# Editing a minibinder against a DUF3572 domain-containing protein

Target, a DUF3572 domain-containing protein from Hyphomicrobiales: MIRQTQEQADPEMVAITALAFIAADPERLERFLLLTGTQPETIRLGARQPGFLSGVMQQVVGWEPWLLEFAAYAEMAPADVVRAADRLAAET

Starting binder: MSEEERRMRELIRRLLADMDDLREYLKSLPSPAEAEDIKKQFLIVLELVIAVAFARGIPIDKEYLKKVERRFVRRAYEKRLRELEEEEEAAQ

The predicted pose of the binder on its target:
């Protein structure tokens, strides 16, 4: 049996990993906060919103250099990242 | 500071005790100020990952959090190498 990691099989886990990727880079975190109109202290409240995780993924997949960098970071094929984003948008 | 924030900070302190990769990377940096900045950035990452996972009921465990640490350290190291290479090329 070929074993897949739970991270790759769960679009929400992929999105949390993308959040870690964004937050690890001060410039990316700043862009994310500006795009969402969020202060660091209020990001937890925003996280409860239905579209929050899909929004994280859209920032990543919306620009090819970030998509490729995140795919390498998460050890995923870029196509699998895009599929996770599509699944998350459909589920939320 | 809320009770939930207090619990989260204690959990993070406990998790940091097991994060040998981050600790070794911080020791490799040339200045205490640089090491402190990197550590602060990682704490932001860790707090956001845990807070969002909790808020949305997403199960994360120590194995996943260890991946977060490894990815953060690898990304920080690669970014530092790219910055040094760019500085050398600009000086040429």
């Amino acid at each position: 049996m070929i074993r897949q990691t739970q991270e790759q099989a769960d679009p929400e886990m992929v999105a949390i990993t993308a959040l870690a990727f964004i937050a690890a880079d001060p410039e990316r975190l700043e862009r994310f906060l500006l795009l969402t109109g969020t202060q660091p202290e209020t990001i937890r409240l925003g996280a409860r919103q239905p579209g929050f995780l899909s929004g994280v993924m859209q920032q990543v997949v919306g620009w090819e250099p970030w998509l490729l960098e995140f795919a390498a970071y998460a050890e995923m094929a870029p196509a699998d990242v895009v599929r996770a984003a599509d699944r998350l948008a459909a589920e939320t | 500071m809320s009770e939930e924030e207090r619990r989260m900070r204690e959990l993070i302190r406990r998790l940091l005790a097991d994060m040998d990769d981050l600790r070794e990377y911080l020791k490799s940096l040339p200045s205490p100020a640089e090491a402190e900045d990197i550590k602060k950035q990682f704490l932001i990452v860790l707090e956001l990952v845990i807070a969002v996972a909790f808020a949305r009921g997403i199960p994360i465990d120590k194995e996943y959090l260890k991946k977060v640490e490894r990815r953060f350290v690898r990304r920080a190291y690669e970014k530092r190498l790219r910055e040094l290479e760019e500085e050398e090329e600009a000086a040429q």

Every structure and effect described here was computed, and none was measured.

## E to Q at position 5, L to V at 48, R to Y at 71

In silico, these edits lowered affinity, and the starting binder remained the working design. On binder helix 3, the shorter V48 traded target L29 for L19. On helix 4, Y71 reached target F21, A24 and R28 but gave up arginine's salt bridge to target E7 and its backbone hydrogen bonds. Position 5 only grazed the target either way.

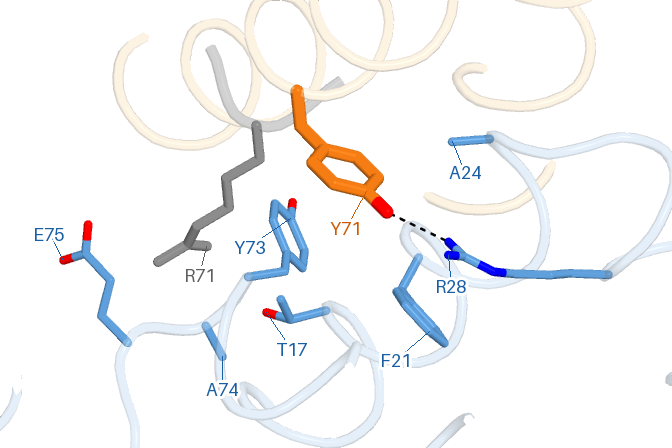
R to Y at position 71 near target F21, A24, R28 and Y73, with the old side chain gray, the new orange and target residues blue. Here and below, any dashes link polar atoms that lie close in one sampled model; the text goes by what most predictions agree on, which may be fewer bonds.

## E to V at position 5, V to F at 49, A to G at 51, R to Q at 82

This mutant was predicted to lose much affinity and was dropped. It could not be placed reliably on the target. Binder V49 had rested against target I16 and A20, where phenylalanine may have been too bulky, and glycine could have loosened helix 3.

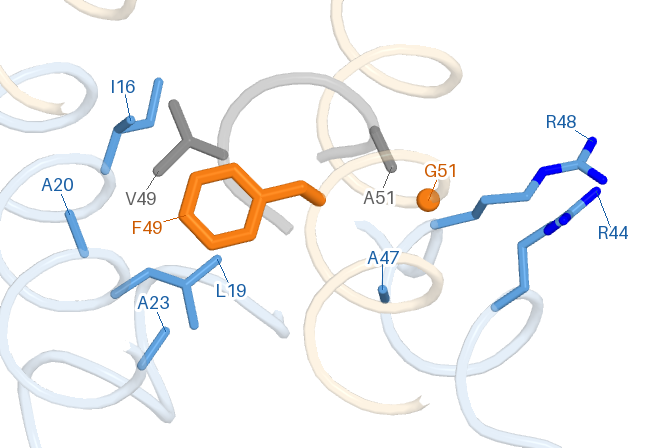
V to F at position 49 and A to G at 51, near target I16, A20 and R44.

## A to M at position 51, I to L at 60, R to K at 71

With these edits, predicted binding appeared enhanced, and the mutant became the working design. Binder A51 had touched target R44, whereas the longer M51 also reached I43, plausibly burying more hydrophobic surface. Binder L60 still contacted target M13. K71 held target Y73 but lost E7 and A74, while binder E4 gained a salt bridge to target R48. No edit was tested alone.

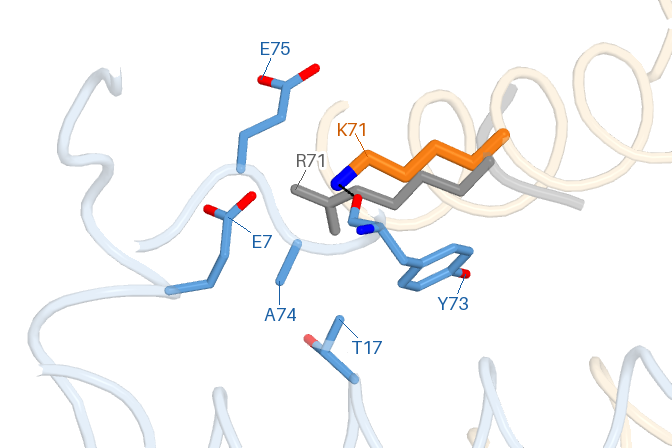
R to K at position 71, near target E7, Y73 and A74.

## R to E at position 14, D to A at 37, D to S at 61

In silico, these edits left affinity about the same, and they were not kept. None of the three positions engaged the target steadily before or after, which probably explained why their charges mattered little.

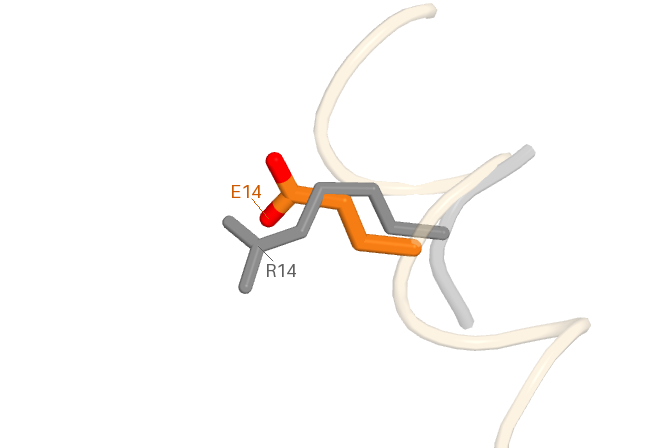
R to E at position 14, with no target residue close enough to draw.

## E to N at position 5, M to V at 8, L to V at 48, K to R at 71

The mutant was predicted to lose a great deal of affinity, so the working design stood. Binder N5 replaced a salt bridge to target R44 with a hydrogen bond, V48 fell short of target I43, and Q41 let go of target A23 and A24. These losses apparently outweighed the contacts R71 regained with target A74.

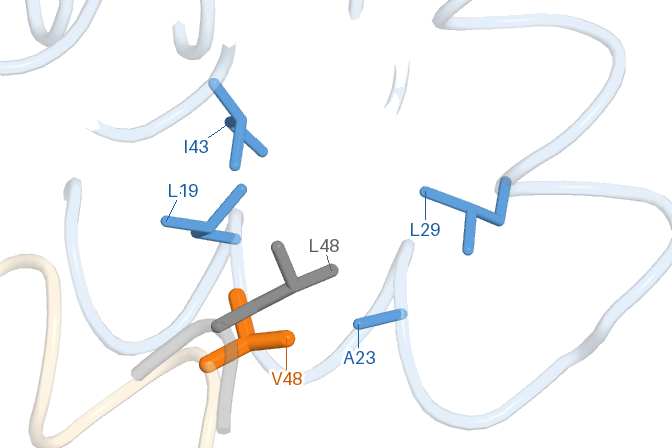
L to V at position 48, near target L19 and I43.

## R to E at position 9, L to E at 11, E to A at 85

With these edits, modelled binding appeared unaffected, and they were set aside. Neither the new acids on binder helix 1 nor the alanine on helix 4 made lasting target contacts, just like the residues they replaced.

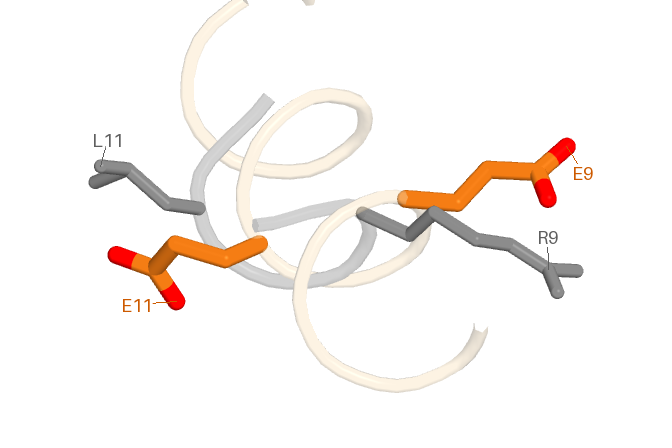
R to E at position 9 and L to E at 11, with no target residue close enough to draw.

## V to I at position 49, A to Y at 55, I to W at 58, K to S at 67

In silico, these edits lowered affinity sharply and were discarded. Binder S67 lost lysine's salt bridge to target E7. I49 kept valine's partners, Y55 hydrogen-bonded to target R48, and loop residue W58 swapped target E12 for M13. The added bulk may have displaced neighbors, since binder V52 lost target L19 and binder L60 lost target M13.

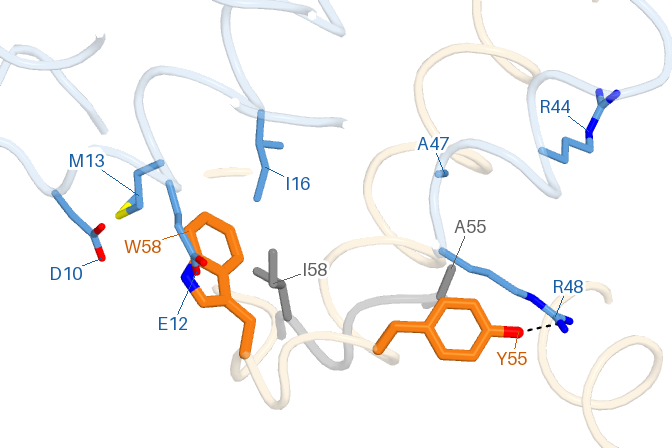
I to W at position 58 and A to Y at 55, near target M13, I16 and R48.

## I to N at position 44, L to F at 48, M to D at 51, V to E at 52

This mutant was predicted to lose much affinity and was not kept. No trustworthy complex emerged. Binder V52 had nestled among target L19, A47, F52 and L53, and M51 had covered target I43. Burying acids against such nonpolar surfaces was probably costly.

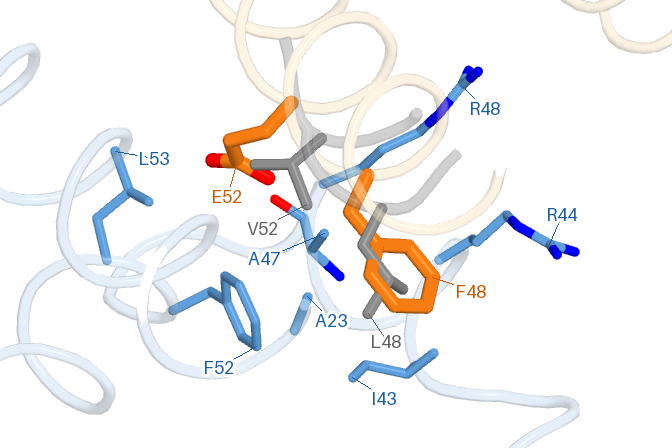
V to E at position 52 and L to F at 48, near target I43, A47, F52 and L53.

## E to W at position 4, M to E at 51, A to D at 55, F to P at 72

With these edits, predicted binding appeared greatly diminished, leaving the working design unchanged. The binder's placement became uncertain. The edits removed binder E4's salt bridge to target R48, charged two packing positions, and put a helix-breaking proline where binder F72 had met target A24. Any of these could have contributed.

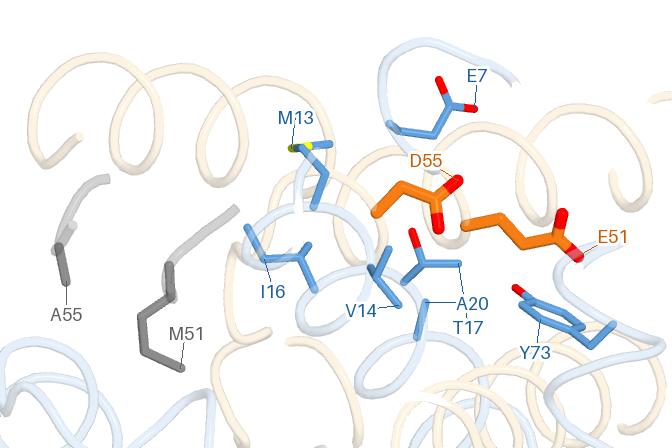
M to E at position 51 and A to D at 55, overlaid on the earlier pose, with target M13, I16, T17 and A20 drawn.

## M to E at position 8, E to R at 24, L to I at 43, K to R at 67

In silico, these edits raised affinity, and all four entered the working design. Binder M8 had lacked a steady partner, but E8 formed a salt bridge with target R44. R67 kept the bridge to target E7 and added packing against T5 and E7. Positions 24 and 43 stayed out of contact, so the two charge pairs were the likelier contributors.

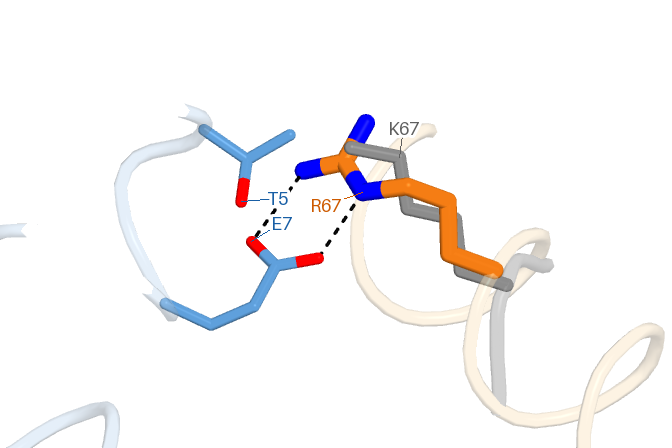
K to R at position 67, near target T5 and E7.

## E to M at position 5, E to D at 8, I to E at 44, L to A at 48

The mutant was predicted to lose affinity heavily and was dropped. Binder D8, one carbon shorter than glutamate, lost the salt bridge to target R44. A48 no longer reached target L19 or I43, probably leaving a hydrophobic gap, and binder Q41 slipped off target A23 and A24.

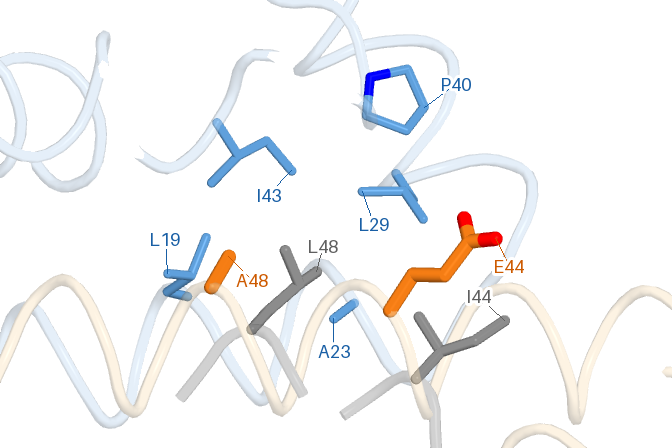
L to A at position 48 and I to E at 44, near target L19, L29 and I43.

## Q to M at position 41, V to L at 52, R to F at 56

With these edits, computed binding appeared much diminished, and the working design stayed. No dependable binding geometry was found. Binder Q41 had hydrogen-bonded to the backbone of target A23, while binder R56 had paired with target E12 and bonded to the A47 and Q49 backbone. Nonpolar replacements could not reproduce those interactions, and L52 may have crowded valine's site.

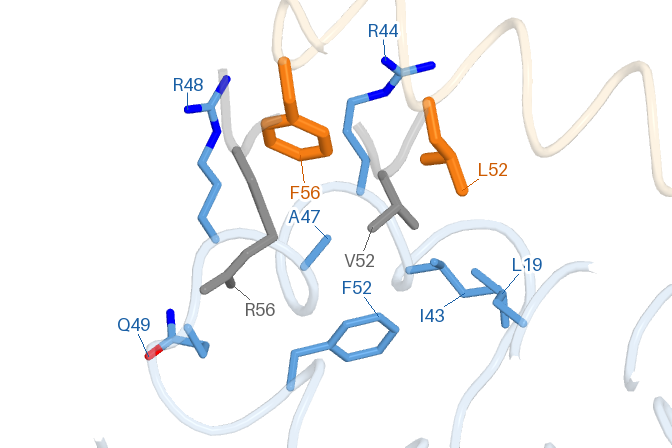
R to F at position 56 and V to L at 52, overlaid on the earlier pose near target L19, A47, Q49 and F52.

## M to A at position 19, D to S at 61, R to A at 75, E to A at 85

In silico, these edits raised affinity, and the mutant became the working design. The contacts did not explain why. Binder A75 touched target Y73 as arginine had, the other three positions had no steady partners, and binder L60 lost target M13.

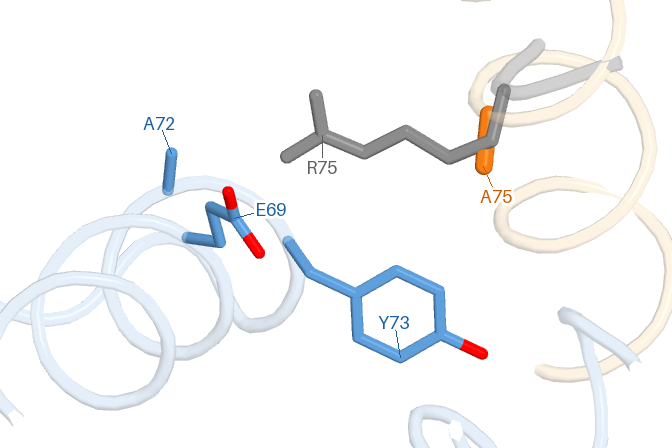
R to A at position 75, near target E69, A72 and Y73.

## E to D at position 4, Q to Y at 41, Y to I at 64, R to N at 67

This mutant was predicted to lose much affinity and was discarded. The binder shifted, and Y41 met target P40 instead of A23, A24 and P26. Binder D4 lost the salt bridges to target R44 and R48. Binder I64 and N67 disengaged, giving up helix 4's hydrogen bond to target T17 and arginine's bridge to target E7.

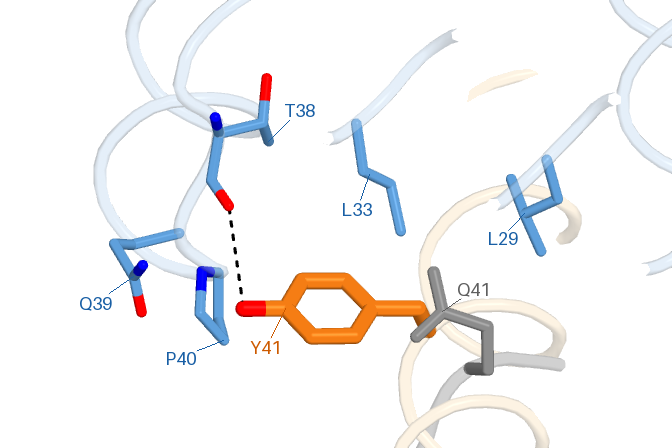
Q to Y at position 41 near target P40, with the old binder overlaid on the new pose.

## E to R at position 8, A to R at 53, Y to L at 64, R to W at 67

With these edits, predicted binding appeared strongly diminished, and they were not kept. The binder moved, and its R8 lay near target R48, where like charges probably repelled. Binder L64 retained only target M13. New bonds from binder R53 to target E12 and binder W67 to target T17 apparently could not offset losses that included the bridge to target E7.

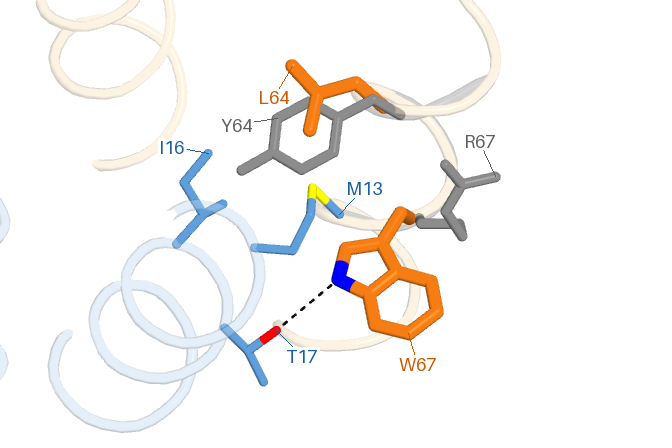
Y to L at position 64 and R to W at 67 near target M13, I16 and T17, with the old binder overlaid on the new pose.

## A to G at position 55, R to M at 56, Y to F at 64, F to W at 72

In silico, these edits lowered affinity markedly and were dropped. Binder M56 kept only target L53, losing arginine's salt bridge and backbone bonds, and G55 lost a backbone bond to target R48. Binder F64 still packed but lacked the hydroxyl that had bonded to target T17. W72 still met target A24, suggesting that the lost polar contacts mattered more.

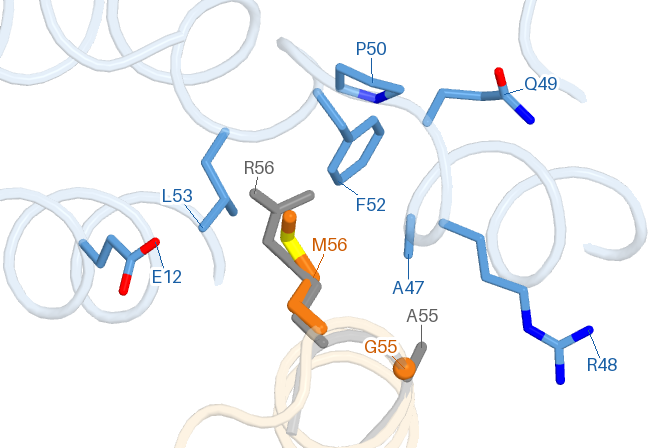
R to M at position 56 and A to G at 55, near target E12, A47, R48, Q49 and L53.

## The final design and the target's preferences

The best design was the working design formed by the edits at positions 19, 61, 75 and 85, and it also carried those at 51, 60 and 71 and at 8, 24, 43 and 67. Its interface was confidently modelled, and it was predicted to bind far better than the start.

Final binder: MSEEERRERELIRRLLADADDLRRYLKSLPSPAEAEDIKKQFIIVLELVIMVAFARGIPLSKEYLKRVERKFVRAAYEKRLRELAEEEEAAQ

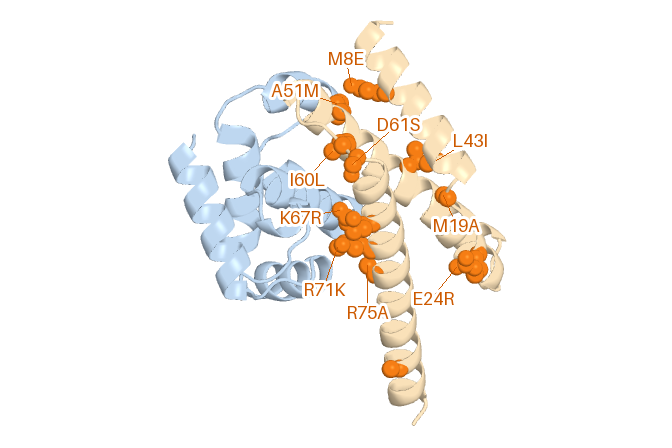
The final complex, with the target pale blue, the binder pale orange and side chains that differ from the start as orange spheres.

Because edits came in groups, individual preferences remained inferences. The predictions favored a hydrophobic face on binder helix 3, with V45, L48, V49, M51 and V52 covering target I16, L19, A20, I43 and F52. They favored polar anchors around it: binder Q41 at the target A23 backbone, binder R56 at target E12 and the A47 and Q49 backbone, and binder Y64 at target T17. They also favored complementary charges, with glutamates at binder positions 4, 5 and 8 facing target R44 and R48, and binder R67 and K71 facing target E7.

The predictions disfavored mutants that shortened L48, enlarged V49, put acids at 51 or 52, shortened the glutamates at 4 or 8, or replaced an anchor. Edits away from the interface were generally tolerated.